# Mutating a nanobody against a Bacillales peptidoglycan-binding domain-containing protein

The target, a peptidoglycan-binding domain-containing protein from Bacillales: MPVGTIVIVEGPITGHKDLTYHVLVRGSRGTLVQLVQNHLRAAGFYHGTCHGIFDRSTEQAVTQFQKQSNLPVTKQIHETDLLYLGIIE

The starting nanobody, numbered sequentially rather than by an antibody scheme: EVQLVESGGGLVQPGGSLRLSCAASGGTFSSHLMGWFRQAPGKEREFVAAINTGSGIKAYADSVKGRFTISADNSKNTAYLQMNSLKPEDTAVYYCAKGRGVPPQDWGQGTLVTVSS

Modelled complex:
């Protein structure tokens, strides 16, 4: 499911290319968090309900995903993570 | 299976520029995602930049933002990494990788970049 039309950060010339404005952190909420949880669960990193709240379990899943993917271990979702999770095209 | 060939590495002075190439051939391209990673001596491999070759969406590590630019030429199945304002800290073997595999399954052999006075 393409993410760029529903929860993506707005900007003057934005589309899915401007998802770099959208950083998800502990405490973030919304449809994009839910989508991240769904993709992390499909990849085997997340085991909870995809409730759209960036909680401790979500943070732990993000951390493990980043470590295994050789991505920066920020414990946060940045545009790089969205690309490697397959959420943005 | 996909074959990846990196090229363009070399010795350059601080502040200089290099352009790396990653030519993909063979097999099926199951993902449009092309990425550059690097590994300095004694350090773990780290992410540098990625591009989705279909959409053109790009991402960069914070340490290279503003200095490195990733691009692609789909007609040649090639991704490029333009590296400007190079610093000694950029010295590493640079690898390209294709796909979203964990761990990445389609890596090149690497190209050495040395930034030294």
């Amino acid at each position: 499911m393409p993410v760029g039309t529903i929860v993506i950060v707005e900007g003057p010339i934005t589309g899915h290319k401007d998802l770099t404005y959208h950083v998800l952190v502990r405490g973030s909420r919304g449809t994009l968090v839910q989508l991240v949880q769904n993709h992390l669960r499909a990849a085997g990193f997340y085991h909870g309900t995809c409730h759209g709240i960036f909680d401790r379990s979500t943070e732990q899943a993000v951390t493990q995903f980043q470590k295994q993917s050789n991505l920066p271990v920020t414990k946060q979702i940045h545009e790089t993570d969205l690309l490697y999770l397959g959420i943005i095209e | 299976e996909v074959q990846l060939v990196e090229s363009g590495g070399g010795l350059v002075q601080p502040g200089g520029s290099l352009r790396l190439s990653c030519a993909a051939s063979g097999g099926t391209f199951s993902s449009h995602l092309m990425g550059w990673f690097r590994q300095a001596p004694g350090k773990e491999r780290e992410f540098v930049a990625a591009i989705n070759t279909g959409s053109g969406i790009k991402a960069y590590a914070d340490s290279v933002k503003g200095r490195f630019t990733i691009s692609a030429d789909n007609s040649k199945n090639t991704a490029y990494l333009q590296m400007n304002s190079l610093k000694p800290e950029d010295t590493a073997v640079y690898y390209c990788a294709k796909g979203r595999g964990v761990p990445p399954q389609d890596w090149g052999q690497g190209t050495l970049v040395t930034v030294s006075s």

All structures and outcomes here are computed predictions, not measurements.

## Variant 1: N52G, I57E, A59G, G99P

Together, N52G, I57E, A59G and G99P reduce predicted target engagement relative to the parent, the best design so far. In the parent's CDR2, Asn52 rests against the target's Glu89, Ile57 against Leu83 and Glu89, and Ala59 against Thr80. Gly99 in CDR3 grazes the target's Tyr84. The variant cannot be placed reliably, but the glycines remove packing surface and Glu57 may repel the target's Glu89.

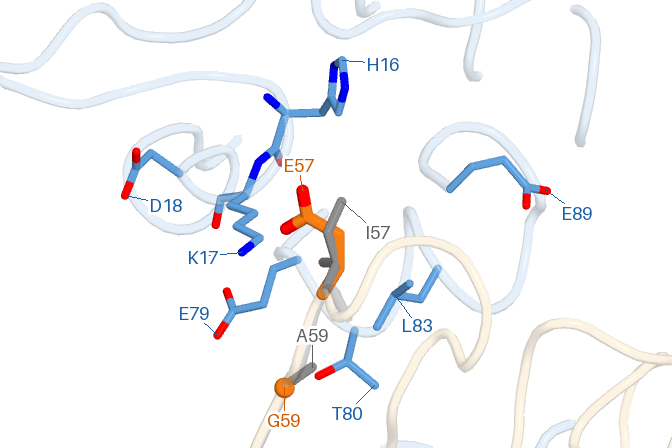
I57E and A59G, overlaid on the parent's pose near the target's Thr80, Leu83 and Glu89, with old side chains gray, new ones orange and target residues blue. Only one of the repeated predictions is pictured each time, with dashes for its possible hydrogen bonds; the description keeps to bonds found in a majority of the models.

## Variant 2: L33W, G99M

Two changes are made to the binder, L33W and G99M, and predicted binding declines. Leu33 in CDR1 offers a compact hydrophobic surface to the target's Leu83 and Tyr84. No dependable pose emerges, though enlarging two residues beside that tyrosine may crowd it.

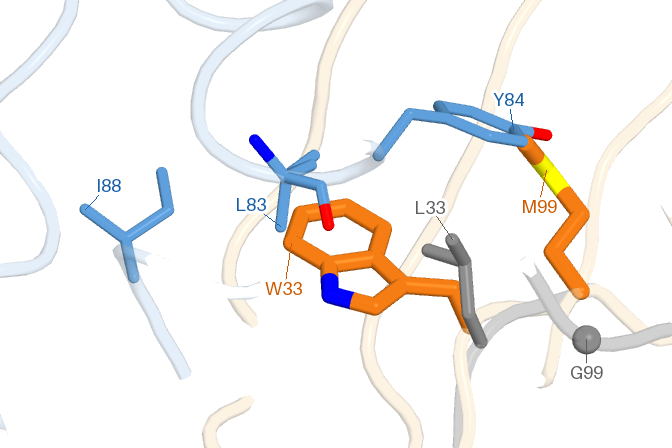
L33W and G99M, overlaid on the parent's pose beside the target's Leu83 and Tyr84.

## Variant 3: Q105F

The predicted affinity conferred by Q105F trails that of the parent. Gln105 in CDR3 has no consistent target contact to lose, and the variant's pose is uncertain, so the contacts offer no explanation.

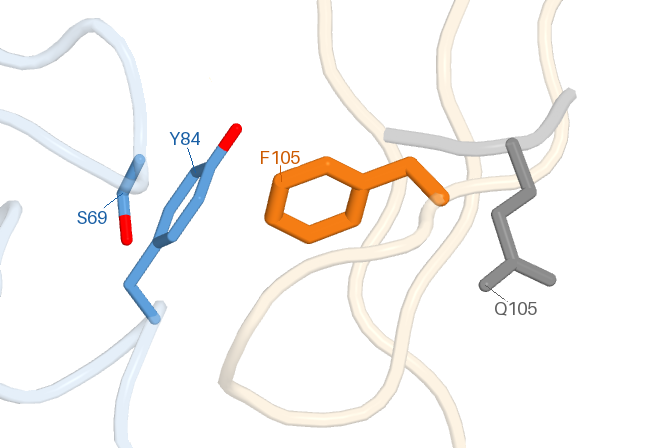
Q105F with the target's Ser69 and Tyr84.

## Variant 4: L33I, G35D, V102S, P104T

The combination of L33I, G35D, V102S and P104T lowers predicted engagement. In the parent, Leu33 and, faintly, Gly35 meet the target's Tyr84. Val102 in CDR3 lies against the target's Phe45, Gln68 and Ser69, while Pro104 makes no lasting contact. The new pose is unresolved. Serine gives up hydrophobic surface and Asp35 may bury a charge, but neither mutation is isolated.

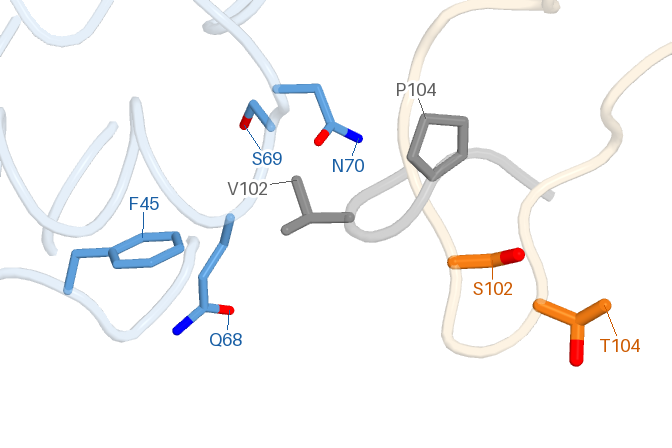
V102S and P104T, overlaid on the parent's pose near the target's Phe45, Gln68, Ser69 and Asn70.

## Variant 5: P104V

One change is made, P104V, and the predicted outcome for binding is a decline. Pro104 does not consistently touch the target, and the variant has no reliable pose. Proline restricts the backbone, so it may help shape this parent's CDR3.

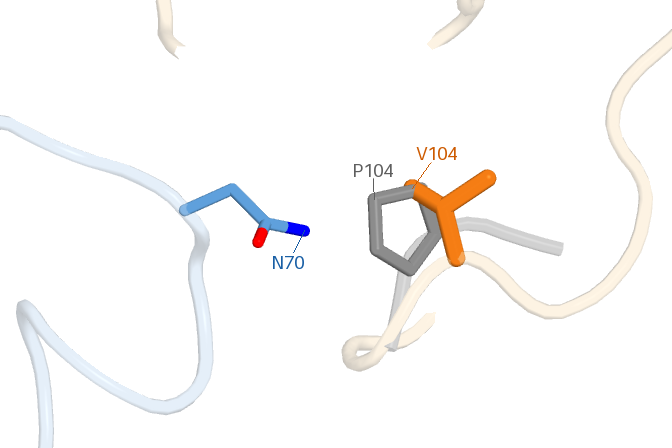
P104V, overlaid on the parent's pose near the target's Asn70.

## Variant 6: K58T

The predicted affinity conferred by K58T exceeds that of the parent. Lys58 in CDR2 only brushes the target's Glu79 and Leu83, and Thr58 makes no steady contact, so no new interaction explains the gain. Threonine suits β-strands and may support the local backbone. K58T is carried forward.

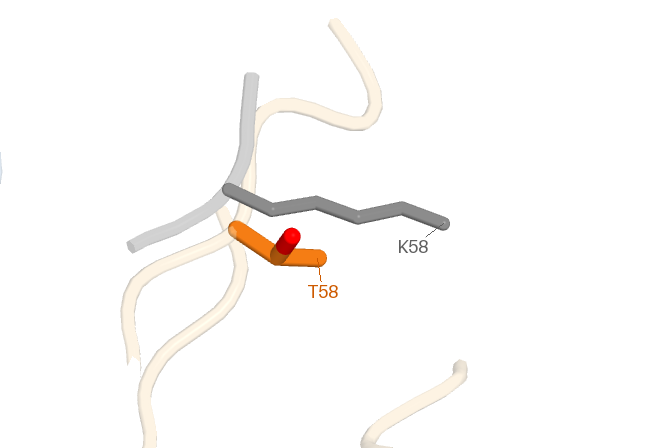
K58T, with no target residue near enough to be drawn.

## Variant 7: Q105F

On the parent carrying Thr58, Q105F sharply reduces predicted engagement. As in variant 3, Gln105 has no persistent contact and the variant cannot be positioned with confidence. The contacts again leave the loss unexplained.

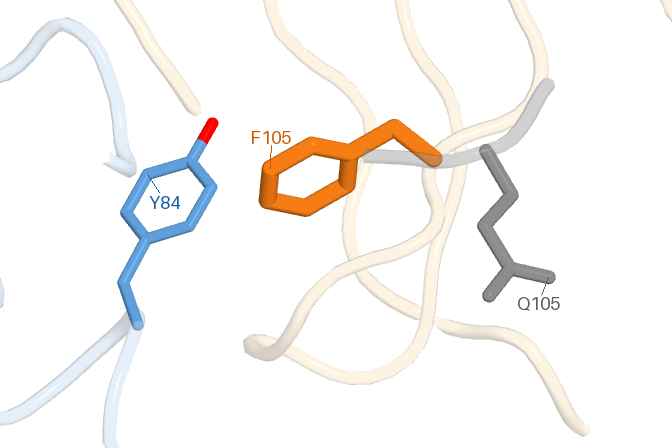
Q105F, overlaid on the parent's pose near the target's Tyr84.

## Variant 8: G35D, N52Y, I57M, G99D

The binder receives G35D, N52Y, I57M and G99D, and predicted binding falls steeply. In the parent, Asn52 packs against the target's Glu89, Ile57 skims Leu83, Ile88 and Glu89, and both glycines graze Tyr84. No trustworthy pose results. Two carboxylates beside an aromatic ring could be costly to bury, although the CDR2 mutations may also contribute.

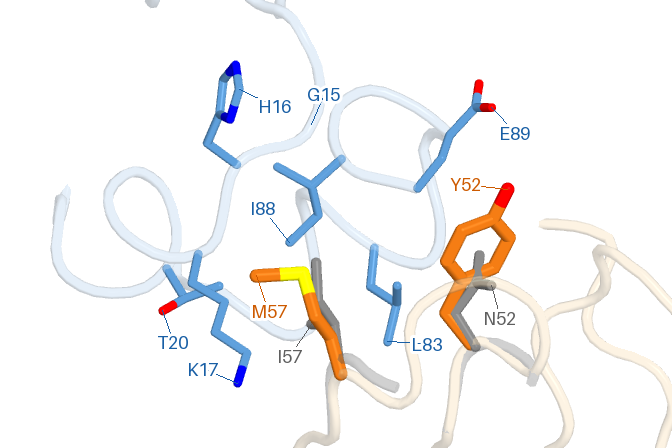
I57M and N52Y, overlaid on the parent's pose near the target's Leu83, Ile88 and Glu89.

## Variant 9: L33Q, I57T, R100Q, P103K

The predicted affinity with L33Q, I57T, R100Q and P103K falls far below the parent's. Arg100 in the parent's CDR3 hydrogen-bonds to the backbone of the target's Leu83 and lies against Tyr84 and Gly86. Pro103 lightly touches the target's Gln68 and Asn70. The variant's pose is uncertain, but polar residues at 33 and 57 plausibly suit the target's Leu83 less well, and Gln100 lacks arginine's reach.

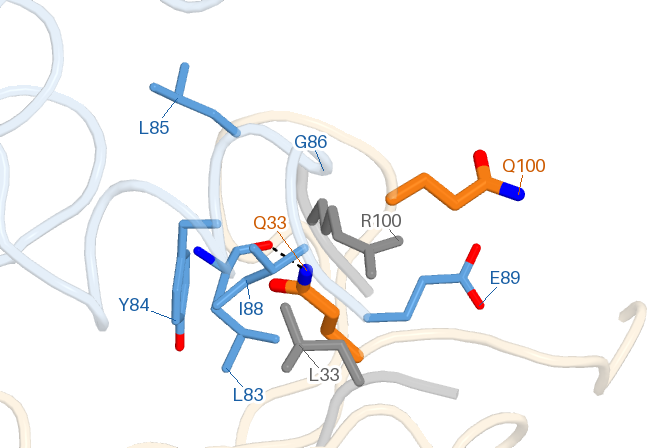
L33Q and R100Q with the target's Leu83, Tyr84 and Gly86.

## Variant 10: P103G

The effect of P103G on predicted engagement is a reduction. Gly103 trades proline's light contacts for a backbone-to-backbone hydrogen bond with the target's Tyr84. Meanwhile the binder's Val102 leaves the target's Phe45 and Gln68 and meets Ala43. The new bond apparently does not repay the rearrangement or the added flexibility in this loop.

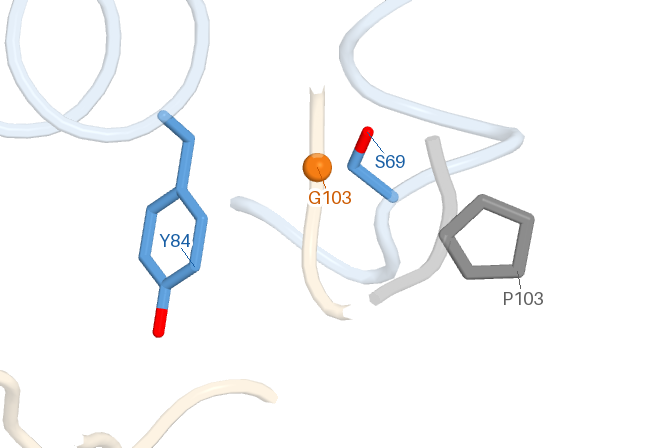
P103G near the target's Ser69 and Tyr84, with the parent overlaid on the new pose.

## Variant 11: M34V

A change is made in CDR1, M34V, and predicted binding declines. Met34 has no steady target contact, and the variant yields no reliable pose. This position usually faces the nanobody's core, so any effect is probably indirect.

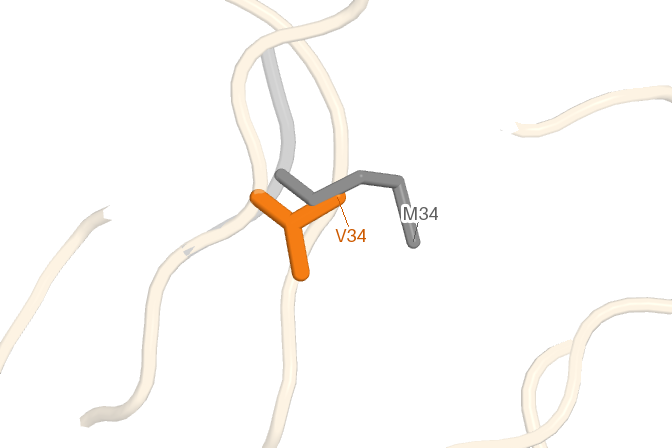
M34V, with no target residue within drawing range.

## Variant 12: P103Q, P104V

The predicted affinity conferred by P103Q and P104V trails the parent's by a wide margin. Of the two prolines, only Pro103 reaches the target, brushing Gln68 and Asn70. The new pose is undetermined. With so little contact at stake, altered loop shape is a plausible cause.

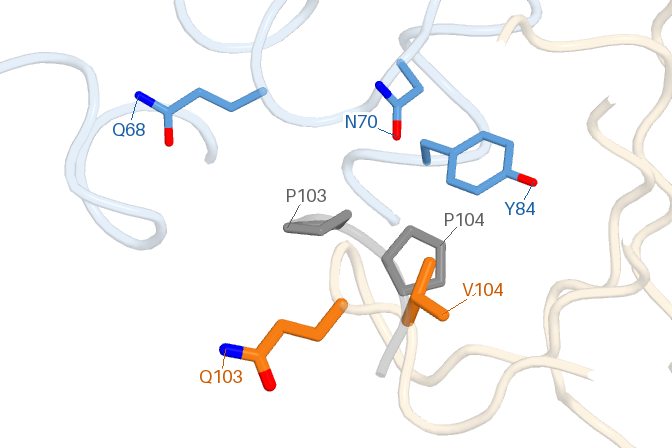
P103Q and P104V, overlaid on the parent's pose near the target's Gln68, Asn70 and Tyr84.

## Variant 13: P103G, Q105F

Pairing P103G with Q105F greatly reduces predicted engagement. The parent's Pro103 makes only glancing contacts and Gln105 no steady ones, and the variant cannot be placed. Each mutation has already lost on this parent, and neither rescues the other.

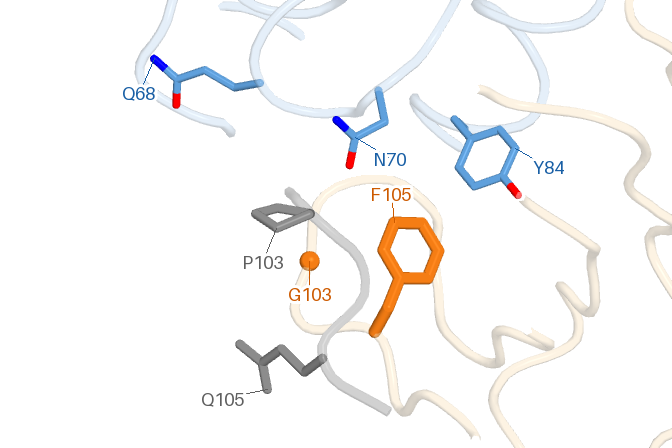
P103G and Q105F, overlaid on the parent's pose near the target's Gln68, Asn70 and Tyr84.

## Variant 14: L33V, P103G

The binder takes L33V and P103G, and the predicted outcome is a decline. No dependable pose emerges. Valine is shorter than Leu33 and may reach the target's Leu83 and Tyr84 less well, but P103G also loses alone, so valine's share is unknown.

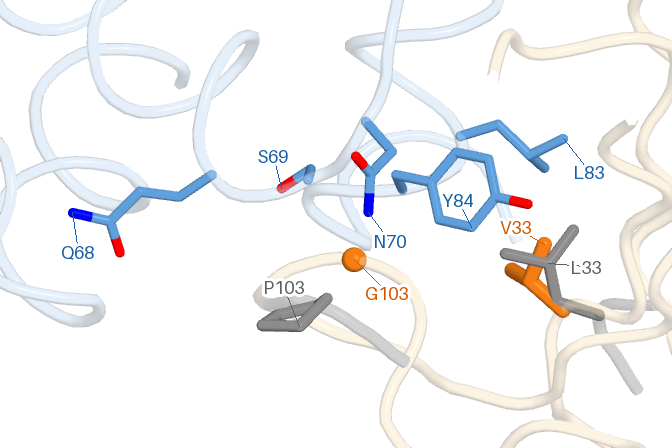
L33V and P103G with the target's Gln68, Asn70, Leu83 and Tyr84.

## Variant 15: G99K, P103G

The predicted affinity conferred by G99K and P103G exceeds the parent's. Where Gly99 only grazed the target's Tyr84, Lys99 packs against it, while Gly103 makes no steady contact. The binder's Arg100 loses its hydrogen bond and packing, and its framework Arg45 gains contact with the target's Asn70.

Since P103G alone loses on the same parent, Lys99 makes the difference, at least alongside Gly103. Its long aliphatic stem can plausibly cover the ring while its charged tip stays clear. Both mutations are carried forward.

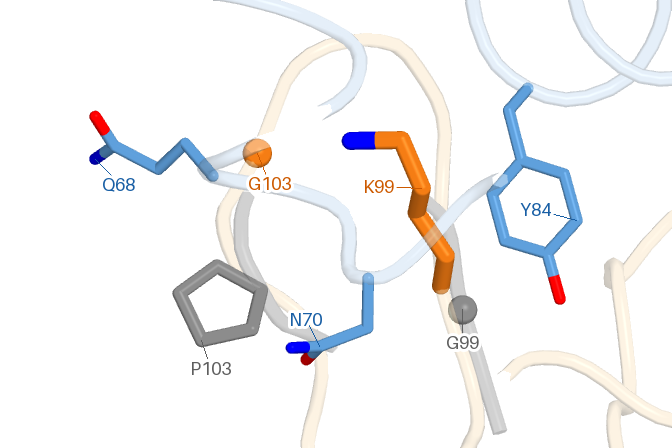
G99K and P103G with the target's Gln68, Asn70 and Tyr84.

## Variant 16: M34V, G101R, P104V, Q105F

Together, M34V, G101R, P104V and Q105F greatly improve predicted engagement. Positions 34, 101 and 104 make no steady target contact before or after. Phe105 packs against the target's Ser69 and Tyr84, which Gln105 only skimmed. Lys99 adds a hydrogen bond to the backbone of the target's Tyr84, and Val102 gains the target's Ala43 and Phe65. The binder's Phe37 loses contact with the target's Tyr84, and Asn52 with Glu89.

Three of these mutations lost individually on earlier parents. A CDR3 reshaped by Lys99 and Gly103 may now accommodate them, but no single mutation can be credited. All four are carried forward.

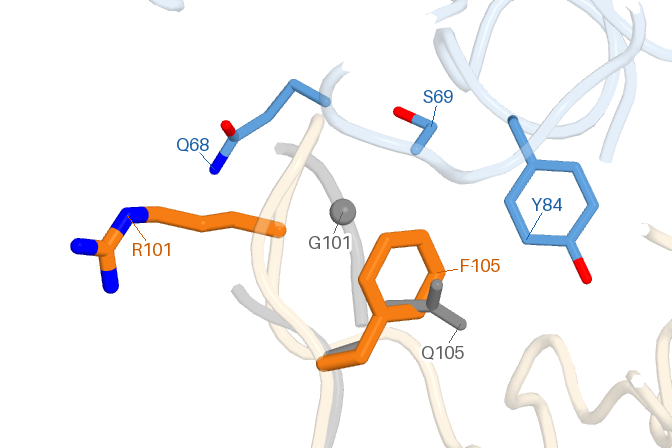
Q105F and G101R with the target's Gln68, Ser69 and Tyr84.

## Variant 17: L33I, A50F, S55D, V102L

Four changes are made, L33I, A50F, S55D and V102L, and predicted binding drops sharply. In the parent, Leu33 and Ala50 both meet the target's Tyr84, Ser55 grazes Glu89, and Val102 nestles against Ala43, Phe65 and Leu85. The new pose is unresolved. Phe50 and Leu102 may overfill close-fitting sites, and Asp55 may repel the target's Glu89.

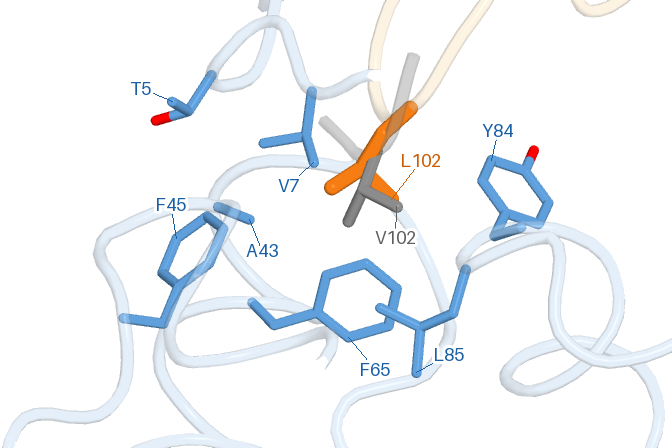
V102L with the target's Ala43, Phe45, Phe65 and Leu85.

## Variant 18: G35L, K99I, V102F, F105Y

The predicted affinity with G35L, K99I, V102F and F105Y is far below the parent's. Gly35, Lys99 and Phe105 all border the target's Tyr84, and Val102 fills the neighbouring hydrophobic patch. Although the variant has no reliable pose, isoleucine lacks lysine's hydrogen-bonding side chain, and the other mutations add bulk where room may be scarce.

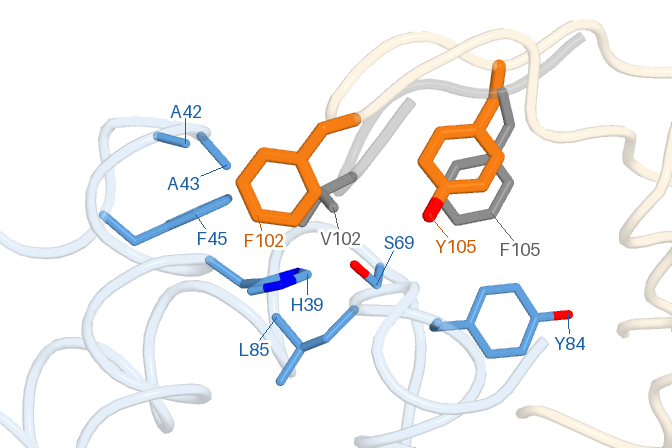
V102F and F105Y, overlaid on the parent's pose near the target's Ala43, Ser69, Tyr84 and Leu85.

## What the predictions favor

Variant 16 is the best design, with a confidently modelled interface and predicted binding far better than the start's. It carries M34V, K58T, G99K, G101R, P103G, P104V and Q105F.

Its sequence is: EVQLVESGGGLVQPGGSLRLSCAASGGTFSSHLVGWFRQAPGKEREFVAAINTGSGITAYADSVKGRFTISADNSKNTAYLQMNSLKPEDTAVYYCAKKRRVGVFDWGQGTLVTVSS

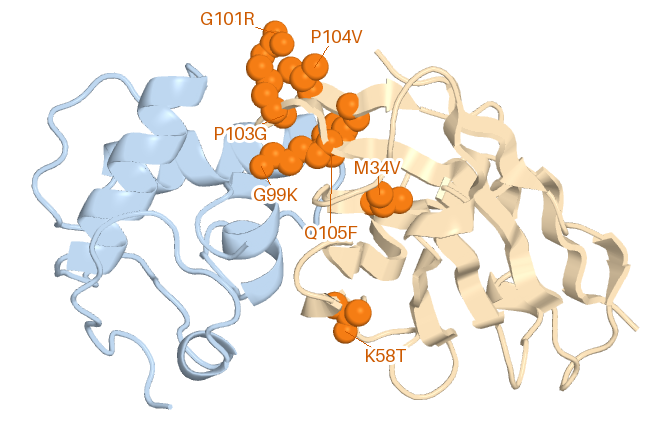
The final complex, with the target pale blue, the binder pale orange and side chains that differ from the start as orange spheres.

The predictions favor surrounding the target's helical Tyr84 with nonpolar surface: the binder's Leu33, Phe47, small Ala50, aromatic Phe105 and long Lys99, which also hydrogen-bonds to that tyrosine's backbone. A compact hydrophobe, Val102, suits the target's Ala43, Phe65 and Leu85, and little Ala59 sits against the target's Thr80.

The framework holds the target's loop at Asn70, with packing from Phe37, a hydrogen bond from Arg45 and backbone pairing from Phe47. The backbone of the binder's Gly103 adds a hydrogen bond to the target's Gln68.

The predictions disfavor replacing Leu33 or Val102, adding bulk at 35 or 50, and placing acidic residues near the target's Tyr84 or Glu89, though all this evidence comes from combined mutations. They also favor judging CDR3 as a whole, since Gly103, Val104 and Phe105 each lose alone on earlier parents yet all belong to the best design.